Substitutions in a nanobody against a RelE/ParE family toxin

The target is a bacterial RelE/ParE family toxin from a type II toxin-antitoxin system.

Target sequence: MSYRIEWLRSAVRELNALPVPVAMRIGEAVGRLAEKPRPSGCKKLTGHKDLWRIRIGNYRVIYFIGDAIKLVRIEKVSDRKDAYR

Starting nanobody, numbered sequentially along the chain: QVQLQESGGGLVQAGGSLRLSCAASGSDGRIFFEGWYRQAPGKQRELVAAIRINGETYYANSVKGRFTISRDNAANTVYLQMNSLKPEDTAVYYCNVIVNSPRSPLGYYWGQGTQVTVSS

Here is the predicted structure of the unmutated complex.
């Protein structure tokens, strides 16, 4: 059974601010998390229970996985260079 | 849930034209992005054209000047006008939509695909 994908409102705003081809590529990658929430290349974030990260080009997507309720929640979409803010 | 109906594919001679349609139904939200992808046998699926809700468009370099994406908001339908078709445009074309709905901020939906075949 596939996972439900939810987005925080802030993550929606971050996605909508990106160039069209990047936004579509990220959307496609996020959509695949419904079937495979831990794809090749994902990383679990240290110090955070059930937070994960995938990379798409120069961008990263940070998301929560709730296996018991079959939920993926997208929490942040950011340029990798913004990691030092 | 959103259902997508693609149409307009078929067989056409090189230099010809086709118009693909993707009609969306069952949406309880607003379509944010609509795009057309294509996948030829043995190749990765690629984004061909996309249109954002604010009207901003994108085209892959391989189709610029030949393909035009447009939307009819009243019909909830996106079109891909494909002119000056070449054999390398042969592929299954997929419609993809991103919908912002009350139950989920974003939903991702794919059509079943429509075959486009361009003969020399």
């Amino acid at each position: 059974m596939s996972y439900r994908i939810e987005w925080l409102r802030s993550a929606v705003r971050e996605l909508n601010a990106l160039p069209v081809p990047v936004a579509m590529r990220i959307g496609e990658a996020v959509g695949r998390l419904a079937e495979k929430p831990r794809p090749s290349g994902c990383k679990k974030l240290t110090g955070h229970k059930d937070l994960w990260r995938i990379r798409i080009g120069n961008y990263r997507v940070i998301y929560f996985i709730g296996d018991a309720i079959k939920l993926v929640r997208i929490e942040k979409v950011s340029d990798r260079k913004d990691a030092y803010r | 849930q959103v259902q997508l109906q693609e149409s307009g594919g078929g067989l056409v001679q090189a230099g010809g034209s086709l118009r693909l349609s993707c009609a969306a139904s069952g949406s309880d939200g607003r379509i944010f992005f609509e795009g057309w992808y294509r996948q030829a046998p043995g190749k990765q699926r690629e984004l061909v054209a996309a249109i954002r809700i604010n009207g901003e468009t994108y085209y892959a370099n391989s189709v610029k000047g030949r393909f035009t994406i447009s939307r009819d908001n009243a019909a909830n339908t996106v079109y891909l006008q494909m002119n000056s078709l070449k054999p390398e445009d042969t592929a299954v074309y997929y419609c993809n939509v991103i919908v912002n709905s009350p139950r989920s901020p974003l939903g991702y939906y794919w059509g079943q695909g429509t075959q486009v075949t361009v003969s020399s």

All structures and changes in binding reported here are predictions, not measurements.

Step 1. F32W/Y58L changes two aromatic residues of the binder: F32 rests on target V12 and N16, and Y58 on target V20 and P21. For binding to the target, the pair is predicted to be detrimental. No reliable complex emerges, so neither substitution can be singled out. The starting design remains the running best.

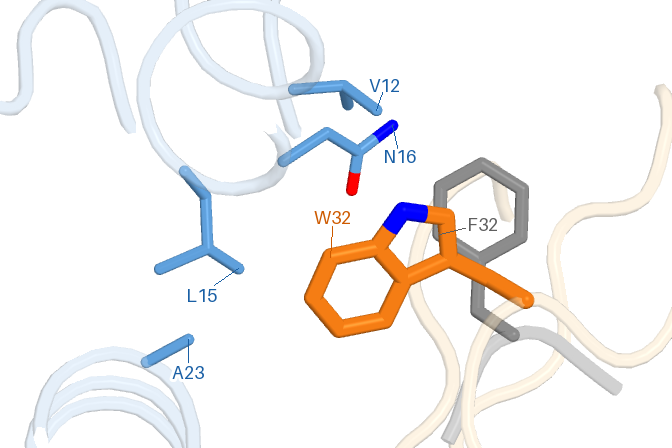
F32W near target V12, L15, N16 and A23, with the old side chain gray, the new one orange and target residues blue. The close-ups each come from a single predicted structure, whose polar contacts are dashed; the text counts only contacts that most of the models share.

Step 2. E34W replaces a CDR1 glutamate that only grazes target M24. It is likely a wash and is not kept. The tryptophan also just brushes that methionine, which suggests that the position contributes little.

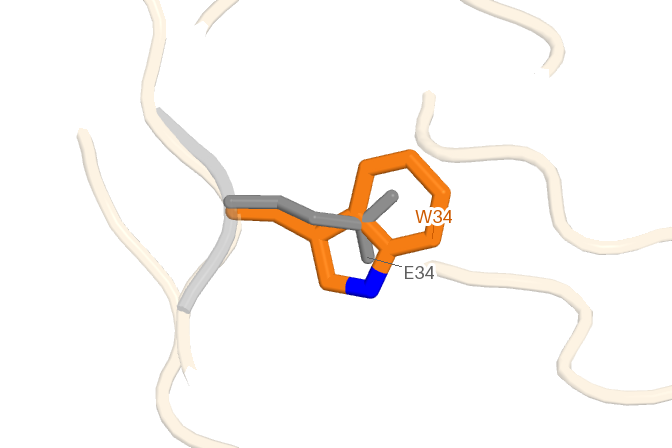
E34W, with no target residue near enough to draw.

Step 3. Y58W/N96V alters the tyrosine on target V20 and P21 and an asparagine skimming target M24. Effect on affinity: none expected, and the running best stands. Both new residues repeat the old contacts, so another large ring appears able to cover this nonpolar patch.

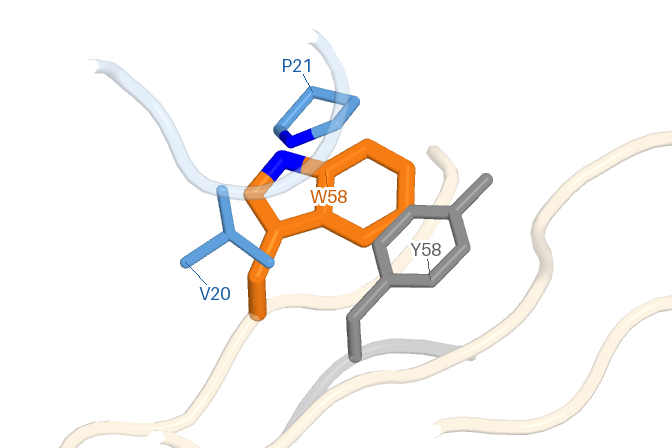
Y58W beside target V20 and P21.

Step 4. F32G/E56P/Y58N/L106F spans all three CDRs. F32 lies on target V12 and N16, E56 grazes target V20, Y58 covers target V20 and P21, and L106 meets target W7. For predicted binding, the set is detrimental and is dropped. Without a dependable pose, the cause stays open.

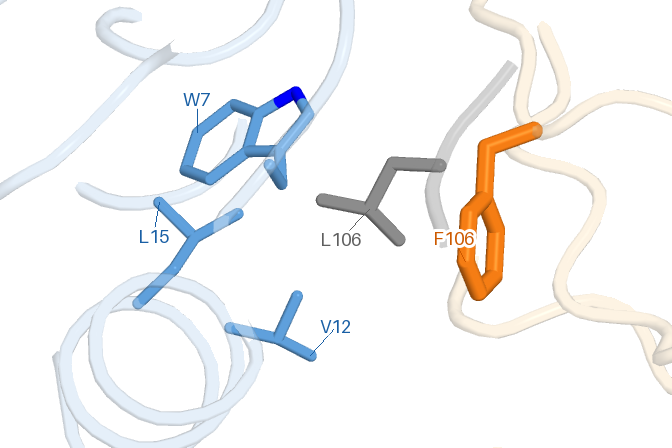
L106F laid onto the earlier pose, near target W7, V12 and L15.

Step 5. F32L/Y108Q removes the ring on target V12 and N16 and the ring on target G27. It is likely an improvement and becomes the running best. L32 only brushes target N16, while Q108 hydrogen-bonds to the backbone of target E28. Binder Y37 gains a hydrogen bond to the target M24 backbone, Y58 gains one to target R25, and L106 reaches target L15. The smaller side chains may let the binder settle closer.

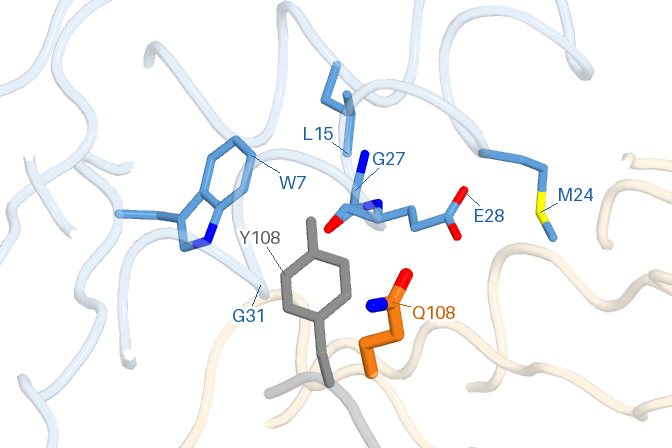
Y108Q among target W7, L15, M24, G27, E28 and G31.

Step 6. N54T/R103E/S104T/P105L changes three residues with no lasting target contact and a proline that skims target W7 and V12. Expected effect on affinity: beneficial, and all four carry forward. L105 rests on target E6, E103 grazes target R9, and L32 settles on target N16. The threonines stay free, and the step 5 contacts of L106 with target L15 and Q108 with target E28 lapse. Added packing and charge complementarity may both help.

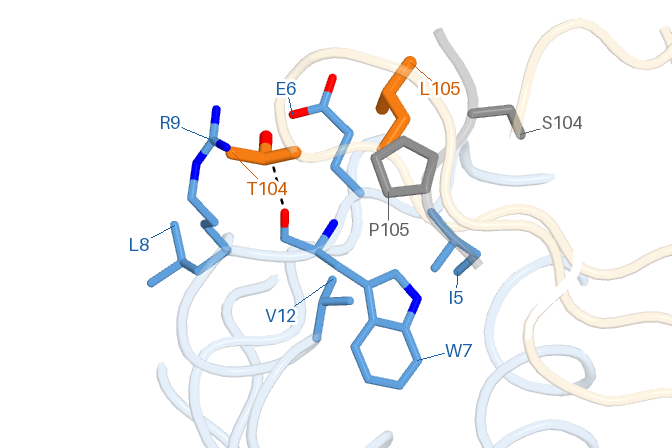
P105L and S104T along target I5, E6, W7, L8, R9 and V12.

Step 7. N100M/T104W enlarges two CDR3 residues: N100 hardly reaches target V12, and T104 has no stable partner. For binding to the target, the pair is predicted to be strongly detrimental and is dropped. M100 now lies on target V12 and W104 on target R9, added contacts that do not explain the loss.

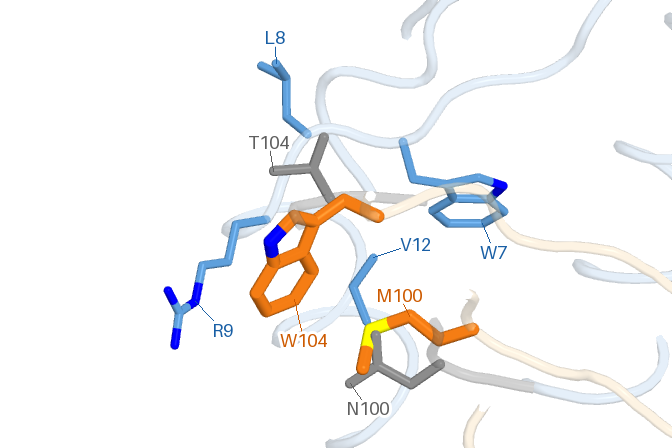
T104W and N100M near target W7, L8, R9 and V12.

Step 8. G35Y/R52M/E56D/Y58E centres on CDR2. R52 hydrogen-bonds to target N16 and L18, Y58 meets target P21 and R25, and both join E56 around target V20. G35 grazes target M24. The set is likely a major setback and is discarded. No trustworthy pose results, perhaps because several CDR2 contacts are disturbed at once.

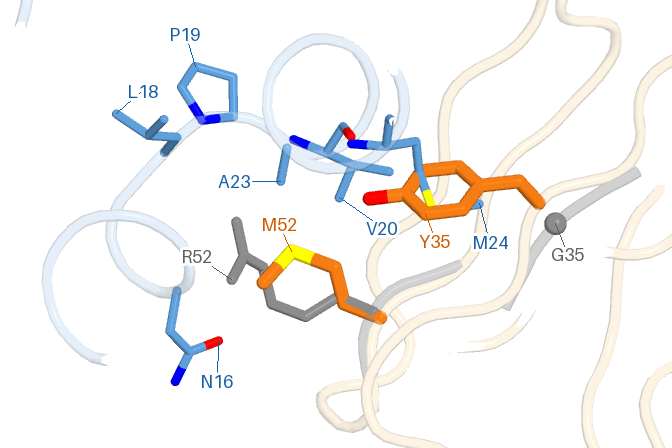
R52M and G35Y laid onto the earlier pose, near target N16, L18, P19, V20, A23 and M24.

Step 9. F33G/L105A trims F33, which covers target N16, V20, A23 and M24, and L105, which rests on target E6. Expected effect on affinity: strongly detrimental, so the running best stands. The binder cannot be placed reliably, and lost nonpolar packing is a plausible cause.

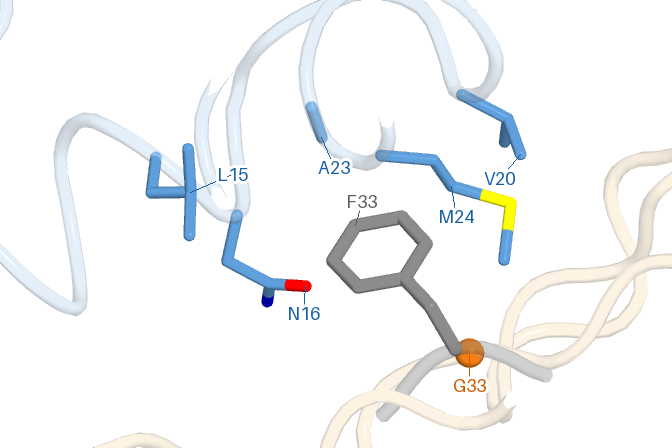
F33G facing target L15, N16, V20, A23 and M24.

Step 10. R52S/N100I replaces the arginine that lies on target V20 and bonds to target N16 and L18, plus the asparagine grazing target V12. For predicted binding, the pair is strongly detrimental and is dropped. The pose is uncertain, but serine is probably too short to reach the backbone carbonyls available to arginine.

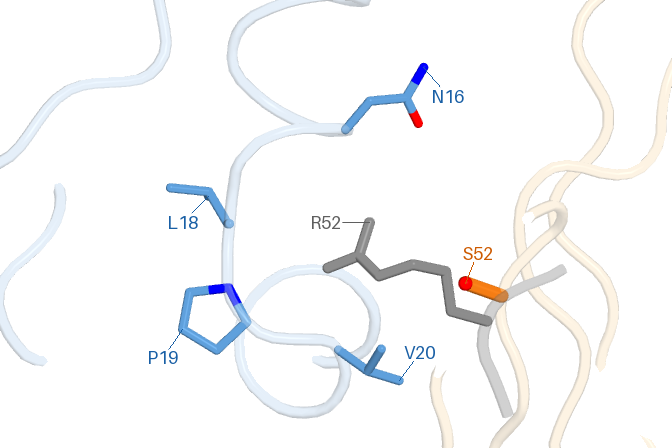
R52S near target N16, L18, P19 and V20.

Step 11. G107A adds a methyl group to a CDR3 residue with no steady hold on the target. It is likely an improvement and joins the running best. A107 has no lasting contact either, but T104 now rests on target E6 and forms a backbone-to-backbone hydrogen bond with target W7, against which L105 also settles. Alanine is less flexible than glycine and may hold the loop in a shape that pairs with the target strand.

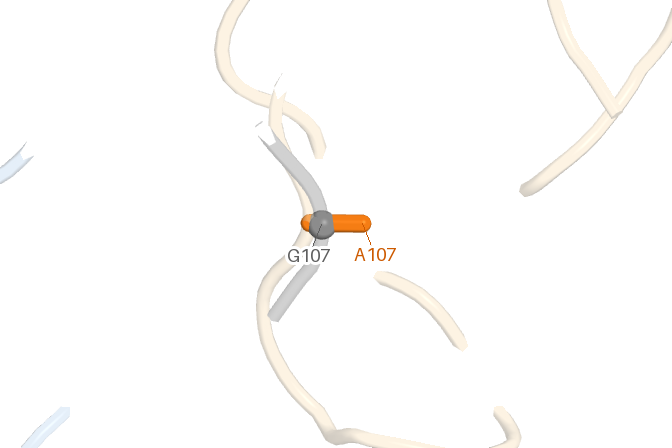
G107A, with no target residue within drawing range.

Step 12. G35E/Y58P changes the glycine skimming target M24 and the tyrosine that covers target V20 and P21 and bonds to target R25. Expected effect on affinity: strongly detrimental, and the pair is discarded. No convincing complex forms. A charge near methionine or a proline in place of the ring could be responsible.

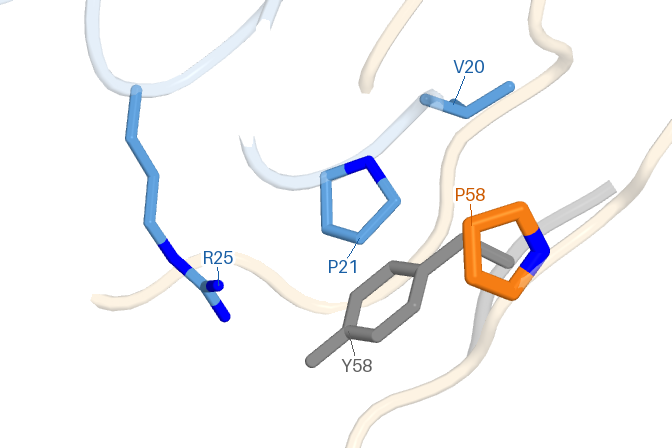
Y58P laid onto the earlier pose, beside target V20, P21 and R25.

Step 13. L105S/L106I alters two leucines on target W7, the first also touching target R9 and the second target V12. For binding to the target, the pair is modelled as detrimental and is not kept. S105 stays on target W7 and bonds to its backbone, and I106 adds target L15, but T104 leaves target E6. The new hydrogen bond may not repay the lost leucine packing.

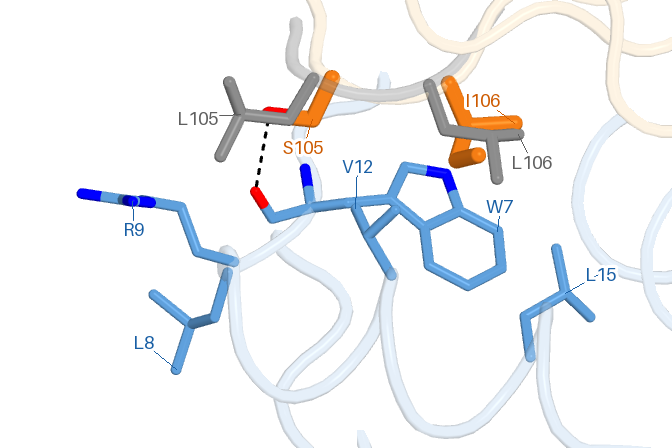
L106I and L105S near target W7, L8, R9, V12 and L15.

Step 14. F33Y/E34W changes the ring on target N16, V20, A23 and M24 and the glutamate grazing target M24. It is likely an improvement and becomes the running best. Y33 keeps target A23 and M24 and hydrogen-bonds to target N16, while R52 loses its own bond there. Y37 gains packing on target M24, and L105 on target V12. W34 remains peripheral and was neutral alone in step 2, so the new hydroxyl is the likelier cause.

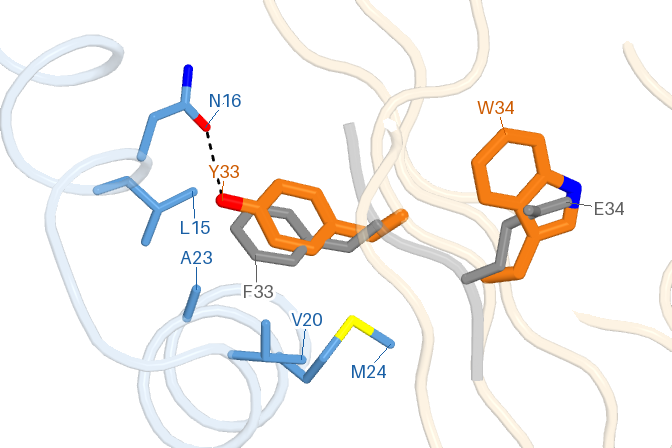
F33Y and E34W near target L15, N16, V20, A23 and M24.

Step 15. Y33T/R52N/E56Y/T104Y replaces the residues that hydrogen-bond to target N16, L18 and W7, along with E56 on target V20. Expected effect on affinity: strongly detrimental, leaving the running best unchanged. No dependable pose remains, possibly because anchors in all three CDRs change together.

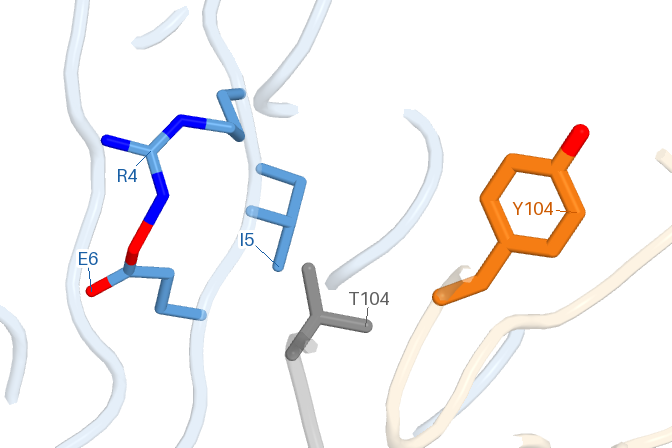
T104Y laid onto the earlier pose, near target R4, I5 and E6.

Step 16. T104R replaces the threonine that lies on target I5 and E6 and pairs with the target W7 backbone. For predicted binding, it is strongly detrimental and is dropped. The backbone bond survives, but the packing goes, and Q108 loses a hydrogen bond to the target G27 backbone. Compact, strand-favoring threonine probably fits better than a long cation near target R4.

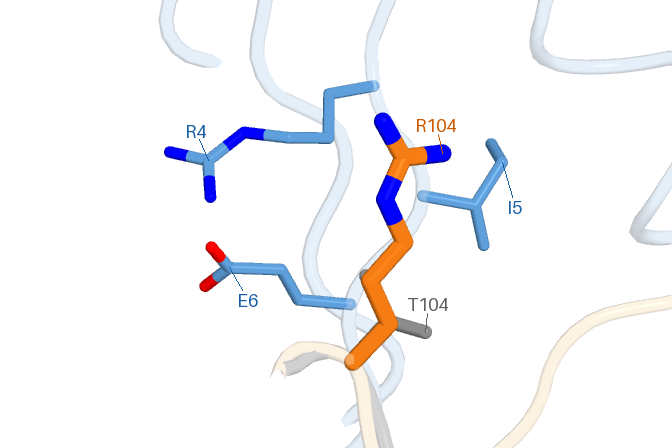
T104R beside target R4, I5 and E6.

Step 17. R30E/Y33F/Y58F/Q108P changes an arginine with no stable target contact and the residues that hydrogen-bond to target N16, R25 and G27, respectively. It is likely a major setback and is discarded. The pose is unresolved, though the loss of three polar groups could account for the result.

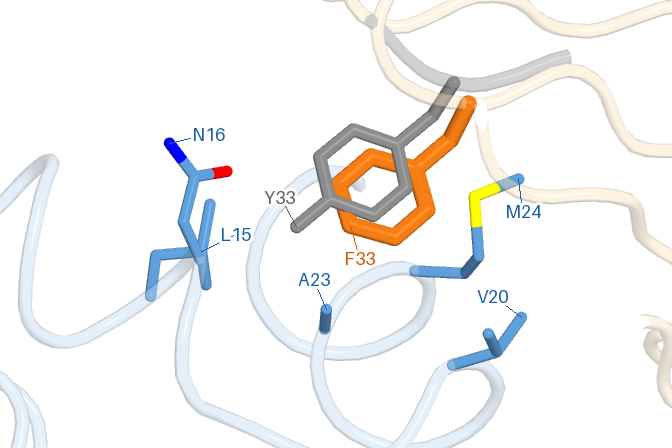
Y33F facing target L15, N16, V20, A23 and M24.

Step 18. W34L/G35L/E56Y/L105R alters two residues skimming target M24, the glutamate on target V20, and the leucine on target W7, R9 and V12. Expected effect on affinity: strongly detrimental, and the set is dropped. With no reliable complex, crowding at binder position 35 and repulsion between R105 and target R9 are only conjectures.

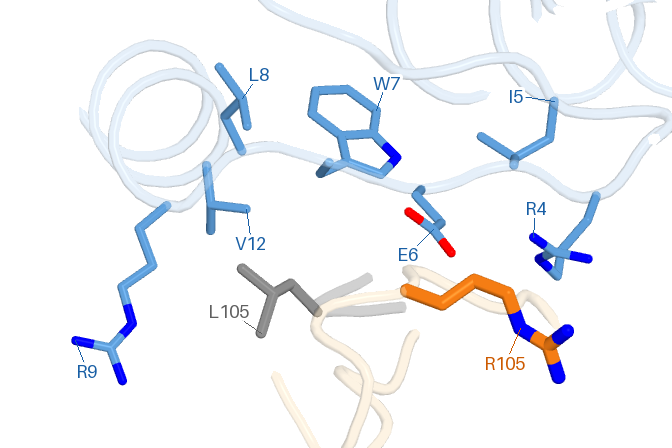
L105R near target R4 through R9 and V12.

Step 19. Y33F/I53N removes the hydroxyl bonded to target N16 and changes an isoleucine with no lasting target contact. For binding to the target, the pair is predicted to be detrimental and is not kept. F33 covers target V20, A23 and M24, R52 regains its bond to target N16, and L105 leaves target V12. This fits a useful Y33 hydroxyl, although I53N may contribute.

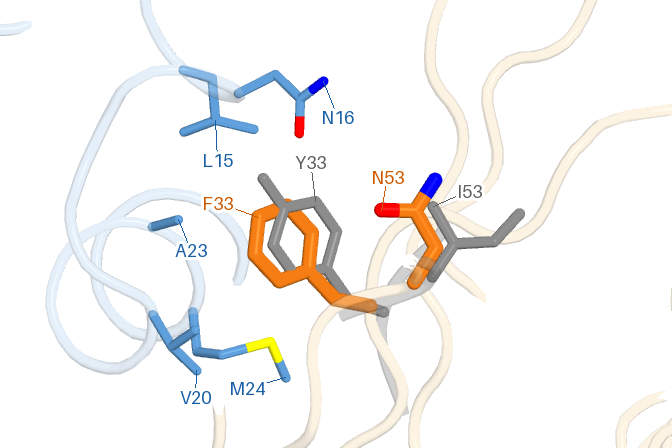
Y33F and I53N near target L15, N16, V20, A23 and M24.

The overall best is the step 14 design, carrying F32L/F33Y/E34W/N54T/R103E/S104T/P105L/G107A/Y108Q. Its interface is modelled with confidence, and it is predicted to bind far better than the start.

Final sequence: QVQLQESGGGLVQAGGSLRLSCAASGSDGRILYWGWYRQAPGKQRELVAAIRITGETYYANSVKGRFTISRDNAANTVYLQMNSLKPEDTAVYYCNVIVNSPETLLAQYWGQGTQVTVSS

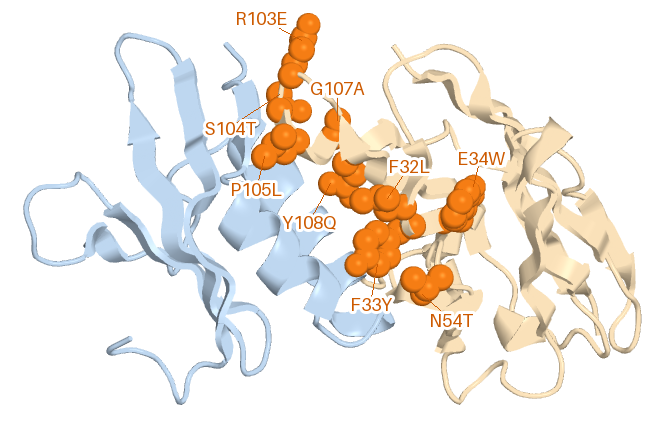
The final complex, with the target pale blue, the binder pale orange and side chains that differ from the start as orange spheres.

Against the target's helices and the loop between them, the predictions favor nonpolar packing edged with hydrogen bonds. Binder position 33 suits a tyrosine, covering target A23 and M24 and bonding to target N16. Binder R52, E56 and an aromatic at 58 surround target V20, with the arginine reaching the target L18 backbone. Framework Y37 and L47 cover target M24, while R45 forms a salt bridge with target E28 and W110 rests against it, though these four are never varied.

Along the target strand, the predictions favor a compact threonine at binder position 104, leucines at 105 and 106 over target W7 and V12, and alanine at 107, probably to shape the loop. They also favor leucine at 32 and glutamine at 108, tested together, over the original rings. They disfavor arginine at 104 most directly. On the weaker evidence of combined substitutions, they also argue against aromatics at 104, larger residues at 35, replacing R52, removing the ring at 33 or 58, and small or charged residues at 105.